Side-chain swaps in a minibinder against an FkbM family methyltransferase

The starting design is a 75-residue minibinder that sets a helix and a neighbouring strand against an FkbM family methyltransferase from Rhodospirillales. The target sequence may represent a single domain of that protein.

Target sequence: MTFPIASYSSFGEDRLILKYLAGRPGGFYVDVGAHQPVDYSNTYALYLAGWRGIAIDPDPEAIAAFRQVRPRDSTQQLAIGTLPGRVTLHLFNDRSMNTIDPVSFARFRSNSRKRHLGDIEVERRTLASVLAQSVPASTEVGFMNIDCEGADLDVLRSNDWARFHPFLLAVEDLDLDLERVTESPIFRFLRPLGYRLVSHLHYTSIYRLS

Starting design: MARRRRRERTIKVTKVLDESDYDDFHEVVKAFKKVQQKIFAAVDKNPNLDLEWLNLEESGGVYRQTFRFRVLEDE

Co-folded model of the target and the binder:
């Protein structure tokens, strides 16, 4: 047992994710807004445990890092949302703040410690279309991570839930108030799909299918 | 019947950090990762200690992380 094996997530999310997925070795995940392949990753512990999956991020540097470090994963340089097409990715000196969401961009731009570096155009596709093309036949998606800096609900809405219905979700929810959980649009979206909120770690909500 | 009759207990450990003690959020994350290292190392060394749940809440720049463990003890 060593520190790197213990946890790679920011706040131990991956340890809890591993616990909820116990008994499912060699499964398949989808990581939307994957960002970094090892540090602060909610999927790297699964990768080490024999899982594989799809890593999606509009940032070309993130994709290059995944290809080098996580060769079992399929990587795709894309934004995800309900409206396909070209969209603007706003780049920051802290690349974890890169976003396509105008509200998040305005919010982040007001932060005097962070600087907007410029914009690039990226392709956006629906999650449904990407998974239909990229998830192998007869493969169940067991875990999905969504961390898209304000675009998270749009990503959720773009999935084909009749076809891809993961047992466990980790979703960034920038507006969640634990005293008013039912006011969260993400919570309201996921509840009718059979999900229960089982933990909240800073901005990451973990949902489990009942 | 096994010779090991086991009982379960639940314990909670809470760690609190104030962001005003740090230069930025990245340093808060690093501080929590140090705390987590020690806790997870202890959990991994002890087969009778199992992490059941954890949470992290923030209010007014104060971060509160709660770990809940199941402890298995021989009778």
């Amino acid at each position: 047992m060593t520190f790197p094996i213990a946890s790679y997530s920011s706040f131990g999310e991956d340890r809890l994710i591993l616990k909820y997925l116990a008994g499912r070795p060699g499964g398949f995940y989808v990581d939307v807004g994957a960002h970094q392949p090892v540090d602060y990753s909610n999927t790297y512990a699964l990768y080490l445990a024999g899982w594989r999956g799809i890593a999606i991020d509009p940032d070309p540097e993130a994709i290059a890092a995944f290809r080098q470090v996580r060769p079992r994963d399929s990587t795709q340089q894309l934004a995800i949302g309900t409206l396909p097409g070209r969209v603007t990715l706003h780049l920051f000196n802290d690349r974890s703040m890169n976003t396509i969401d105008p509200v998040s961009f305005a919010r982040f731009r007001s932060n005097s410690r962070k600087r907007h570096l410029g914009d690039i155009e990226v392709e956006r596709r629906t999650l449904a279309s990407v998974l239909a093309q990229s998830v192998p036949a007869s493969t169940e998606v067991g875990f999905m991570n969504i961390d898209c800096e304000g675009a998270d609900l749009d990503v959720l809405r773009s999935n084909d839930w009749a076809r891809f219905h993961p047992f466990l979700l980790a979703v960034e929810d920038l507006d969640l108030d634990l005293e008013r959980v039912t006011e969260s649009p993400i919570f309201r979206f996921l509840r009718p799909l059979g999900y229960r909120l089982v933990s909240h770690l800073h901005y990451t909500s973990i949902y489990r299918l009942s | 019947m096994a010779r090991r009759r086991r009982r379960e207990r639940t314990i909670k450990v809470t760690k609190v950090l104030d962001e005003s003690d740090y230069d930025d959020f990245h340093e808060v994350v690093k501080a929590f990762k140090k705390v987590q290292q020690k806790i997870f190392a202890a959990v991994d060394k002890n087969p009778n200690l199992d992490l059941e749940w954890l949470n992290l809440e923030e209010s007014g720049g104060v971060y509160r992380q709660t770990f809940r463990f199941r402890v298995l003890e021989d009778e």

The binder's first helix lies along the target loop from A6 to G12, with F25, V29, F32 and Q36 gathered around target F11. It also reaches target Y40 and, farther along, R15. The binder's second strand runs beside target residues V198 to H202, making backbone hydrogen bonds and presenting L54 and L56 to target L201. All structures and outcomes here are computed, so a change in binding is a prediction and not a measurement. Each variant is built on, and compared with, the best design up to that point, called the current lead.

1. D44E, in the binder's helix, gives a predicted loss. The aspartate forms a salt bridge with target R15. Glutamate keeps the charge and adds one methylene, but the variant cannot be placed reliably on the target, so its contacts are unknown. The shorter reach may suit this bridge better. The starting design remains the current lead.

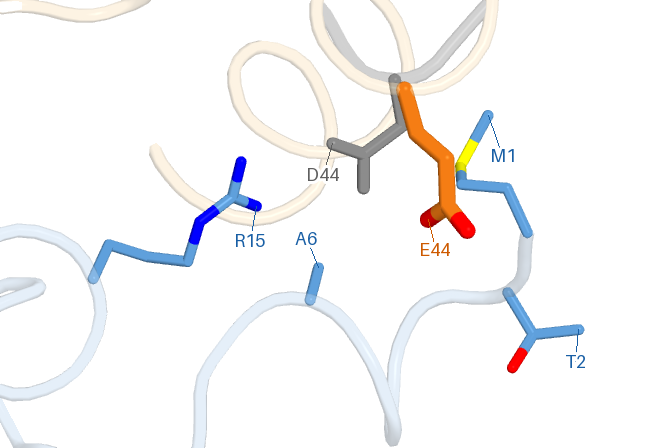
D44E, laid onto the earlier design's pose, with the old side chain in gray, the new one in orange and target M1, T2, A6 and R15 in blue. These views use one predicted model apiece and draw its polar contacts as dashes; only those that persist from model to model count as bonds in the text.

2. K30E, also in the helix, makes the modelled interaction much stronger. The lysine only grazes target Y40, whereas the glutamate hydrogen-bonds to it, a carboxylate being a good acceptor for a tyrosine hydroxyl. Nearby, binder Q36 gains hydrogen bonds to target S7 and the S9 backbone. Binder K33 trades its bond to S9 for contact with S10, and binder F40 leaves target G12. The new bond to Y40 plausibly helps seat the helix, and this variant becomes the current lead.

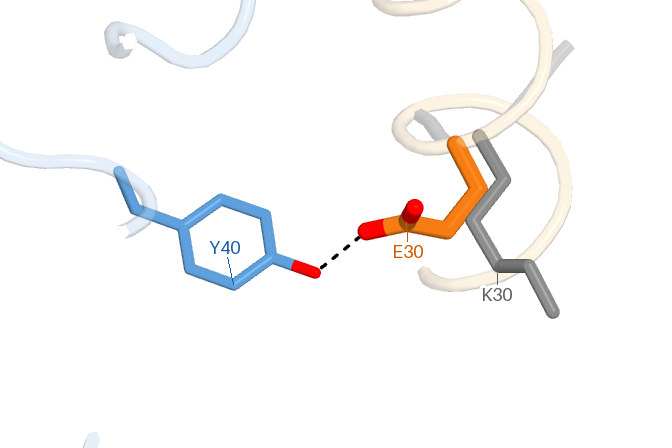
K30E beside target Y40.

3. L56V, in the second strand, brings a large predicted loss. Valine preserves the backbone pairing with target H200 and H202 and still meets F11 and L201, but lacks leucine's side-chain contact with H202. The helix changes too: binder E30 loses its bond to target Y40, which binder H26 now makes, and V29 parts from target F11. The loss may reflect this wider rearrangement as much as the smaller side chain. Leucine stays.

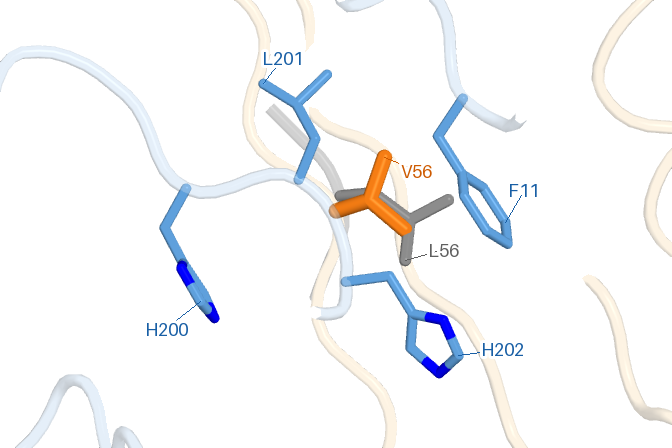
L56V with target F11, H200, L201 and H202.

4. L54I, on the same strand, is inferior by the score. Isoleucine retains leucine's contacts with target G12 and L201 and the backbone bond to S199, and adds a contact with L16. However, binder K33 loses its hold on target Y8, S10 and Y40. Branching next to the backbone may fit this spot less well despite the added contact. The swap is dropped.

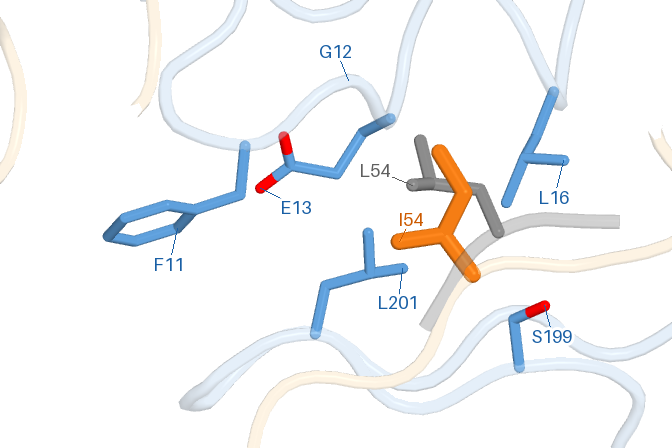
L54I among target F11, G12, E13, L16, S199 and L201.

5. E30D is expected to hurt. Both acids hydrogen-bond to target Y40 from the helix, so the contacts do not explain the difference. Glutamate's extra length may allow a more comfortable geometry, and E30 is retained.

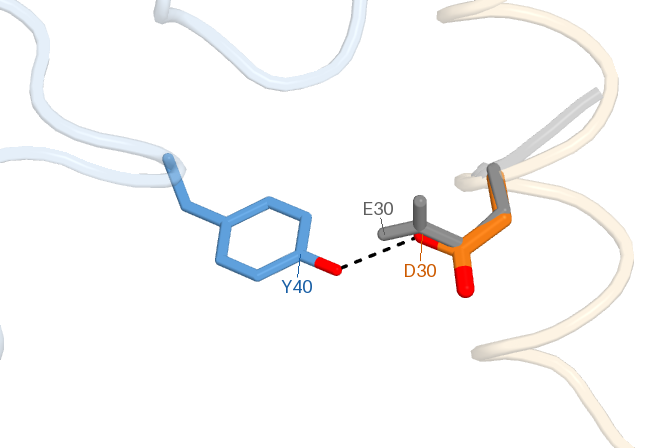
E30D next to target Y40.

6. K33R, roughly a helical turn farther on, yields a predicted gain. Like lysine, arginine hydrogen-bonds to the backbone of target Y8 and rests against S10 and Y40, but it also forms a salt bridge with target D39. Its longer reach and broad guanidinium group probably let it serve both target loops at once. The current lead now carries K30E/K33R.

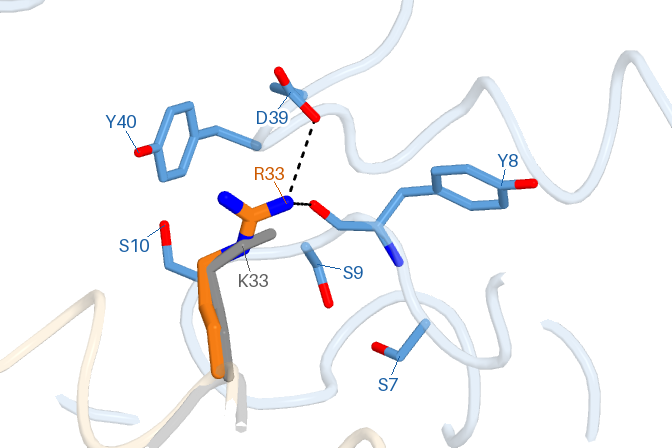
K33R with target S7 to S10, D39 and Y40.

7. D50H, in the second strand, leaves the score essentially unchanged. The aspartate's salt bridge with target K19 disappears, and histidine finds no lasting partner. Binder V57's predecessor E57 loses contact with target L178, while binder R70 no longer sits near the like-charged K19. Either the bridge contributes little or relief of that repulsion offsets its loss. The swap is not adopted.

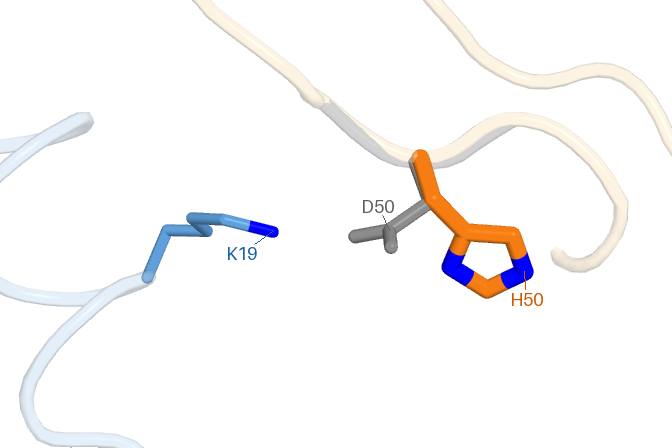
D50H near target K19.

8. L56V, now made with R33 present, is neutral by the score. This time valine keeps all of leucine's partners, including the side-chain contact with target H202, and binder L54 gains contact with target L16. Set beside variant 3, this suggests that the cost of valine depends on the rest of the interface. The current lead keeps L56.

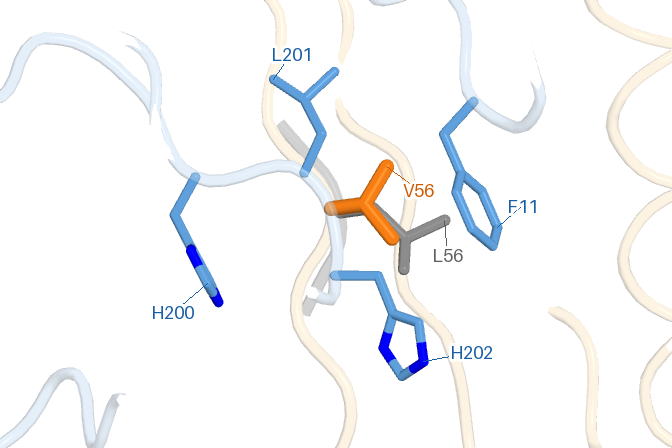
L56V against target F11 and H200 to H202.

9. With F32S, in the helix, the modelled interaction gets much weaker. Serine still touches target F11, but a small polar side chain offers little of the surface that one aromatic ring presents to another. Binder Q36 also loses its bonds to target S7 and S9. New contacts from binder F40 to target G12 and from binder L54 to target L16 evidently do not compensate, and F32 stays.

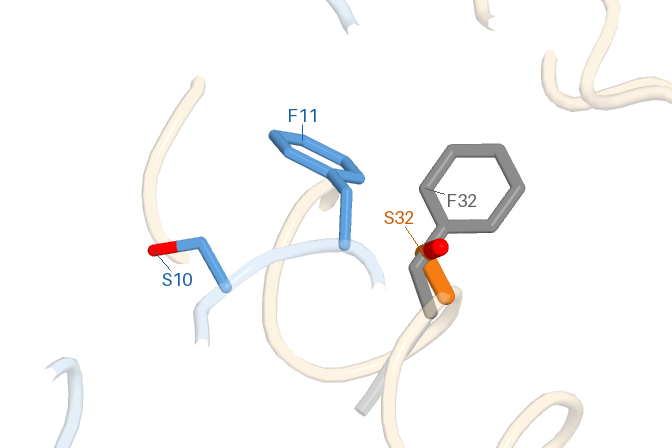
F32S beside target S10 and F11.

10. L54I, repeated on the K30E/K33R background, again gives a predicted loss. Isoleucine once more adds target L16 to leucine's contacts, but its strand neighbours suffer: binder W53 and N55 lose hydrogen bonds to the backbone of target V198 and H200. In both tests contacts fail elsewhere, which suggests that isoleucine's shape disturbs how the binder sits. Leucine is kept.

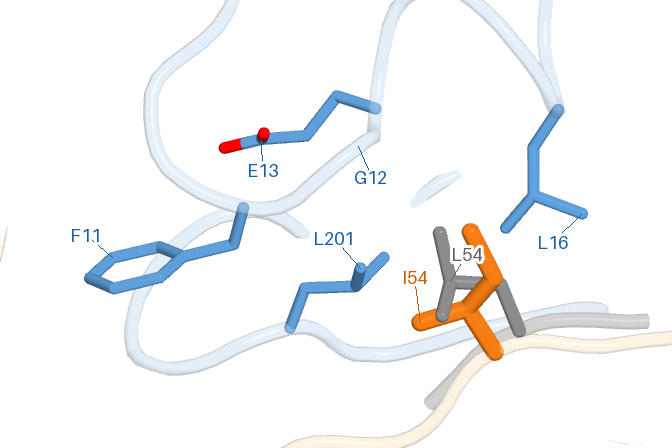
L54I with target F11, G12, E13, L16 and L201.

11. Q36I weakens the modelled interaction. From the helix, glutamine hydrogen-bonds to target S7 and the backbone of S9 and G12 while lying against F11. Isoleucine touches G12 and R15, but its side chain cannot hydrogen-bond. A few contacts appear elsewhere, while binder F25, V29 and E30 lose target H202, F11 and Y40, respectively. The loop's exposed backbone seems to need a polar partner, and Q36 remains.

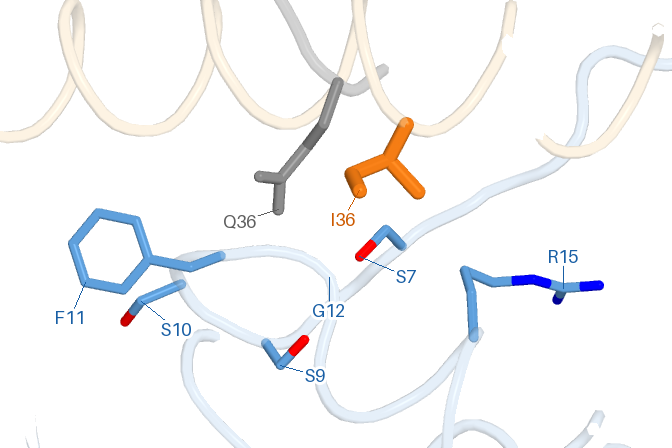
Q36I facing target S7, S9 to G12 and R15.

12. V29I/L56V/Y63F, spanning the helix and the second and third strands, is far inferior by the score. I29 keeps valine's contacts with target S10, F11 and Y40, and F63 meets target H202 as tyrosine does. V56 loses its side-chain contact with H202, as in variant 3. Binder R33 leaves target S10, and Q36 exchanges its bonds to S7 and S9 for one to the F11 backbone. The loss cannot be assigned to any one swap, and none is carried forward.

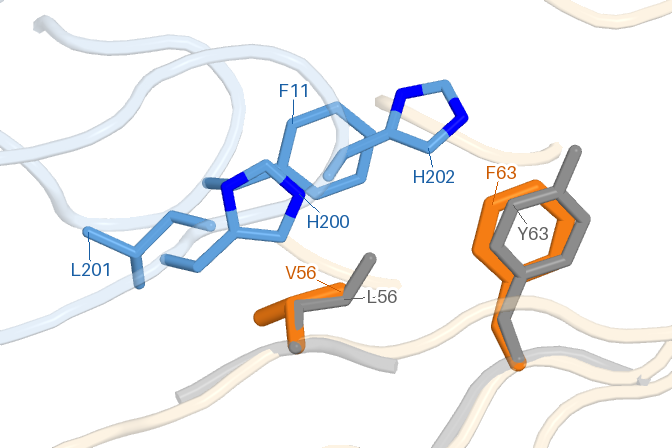
The L56V and Y63F swaps with target F11, H200, L201 and H202.

13. Q37T, in the helix, makes no appreciable predicted difference. Glutamine lies against target I5 and hydrogen-bonds to the backbone of A6 and S7, whereas the shorter threonine only brushes these residues. Those bonds appear dispensable, in contrast to the ones made by binder Q36. The current lead is unchanged.

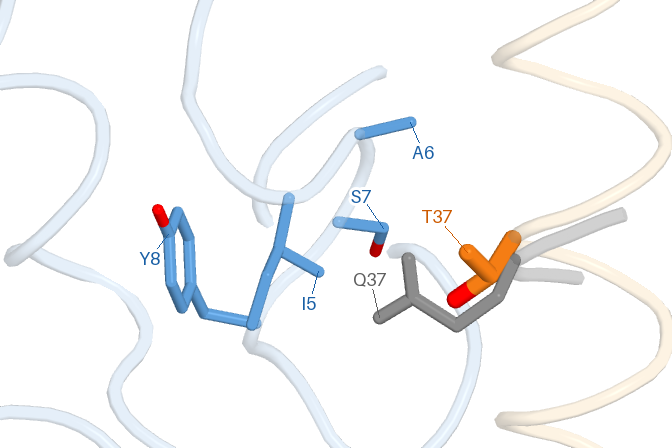
Q37T alongside target I5, A6, S7 and Y8.

14. V29H is expected to hurt greatly. Valine sits on the helix face among target S10, F11 and Y40. The histidine variant has no trustworthy modelled placement, so no new contacts can be described. A larger, polar ring may be hard to fit between the two aromatic side chains. V29 is retained.

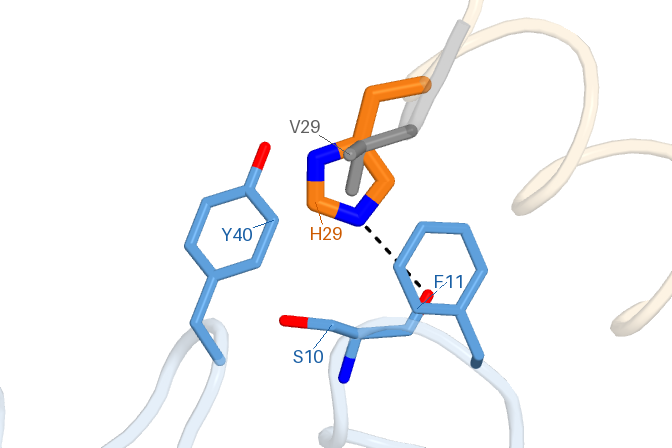
V29H with target S10, F11 and Y40.

15. Q37N/E52D/E57V is superior by the score. In the helix, N37 keeps the bonds to the backbone of target A6 and S7 and rests against S7 instead of I5. In the second strand, D52 skims target K19 where glutamate skimmed L16. V57 keeps the contact with target L178, replacing a charge with a hydrocarbon side chain that may suit leucine better. Binder N55 loses its bond to the target H200 backbone. No swap is tested alone, so the credit belongs to the set, and all three enter the current lead.

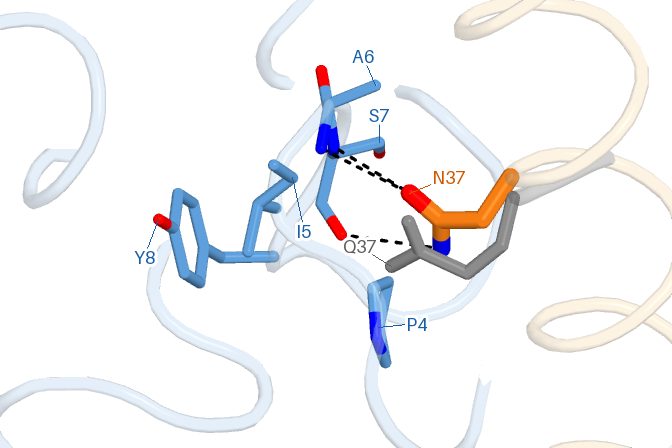
The Q37N swap with target P4, I5, A6, S7 and Y8.

16. L56V, on this updated background, produces neither a predicted gain nor a loss. Valine matches leucine's contacts with target F11, L201 and H202 and preserves the backbone pairing. Across its appearances, valine is neutral when its side chain reaches H202 and accompanies a large loss when it does not, although other contacts also change in those cases. Leucine stays.

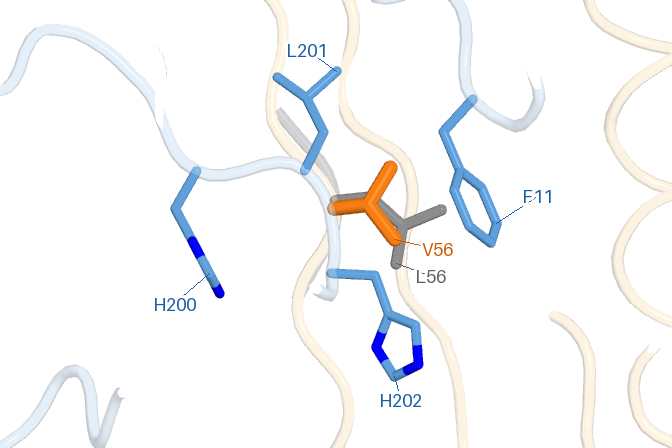
L56V beside target F11, H200, L201 and H202.

The best design overall is variant 15, which carries K30E/K33R/Q37N/E52D/E57V. It shows a large predicted gain over the start, and its interface is modelled with confidence.

Final design: MARRRRRERTIKVTKVLDESDYDDFHEVVEAFRKVQNKIFAAVDKNPNLDLDWLNLVESGGVYRQTFRFRVLEDE

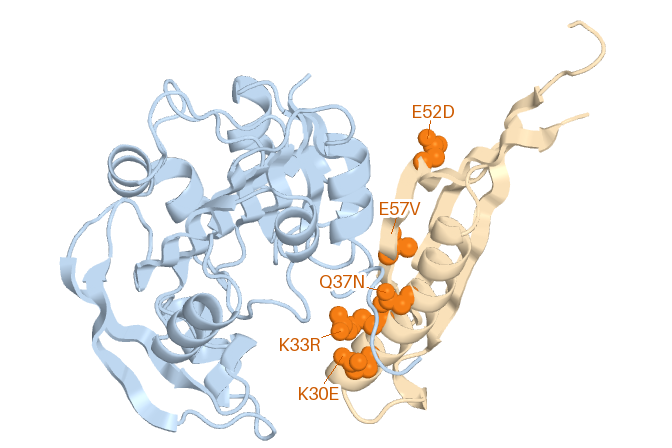
The whole final complex, with the target in pale blue, the binder in pale orange and the side chains that differ from the start as orange spheres.

The predictions favor a binder that surrounds target F11 with nonpolar side chains, including a compact valine at 29, an aromatic ring at 32 and leucine at 56. Along the adjoining target loops they favor well-placed polar groups: glutamate at 30 for Y40, arginine at 33 for D39 and the Y8 backbone, and glutamine at 36 for the backbone from S9 to G12. Aspartate at 44 is preferred opposite target R15. The second strand should keep its backbone bonds to the target's V198 to H202 stretch, with leucine at 54 against L201. Positions 37 and 50 appear more forgiving, and N37, D52 and V57 are favored as a set.

The predictions argue against histidine at 29, serine at 32 and isoleucine at 36 or 54, while valine at 56 is at best neutral. Even a swap that keeps the charge deserves care, since shortening the acid at 30 or lengthening the one at 44 is expected to hurt.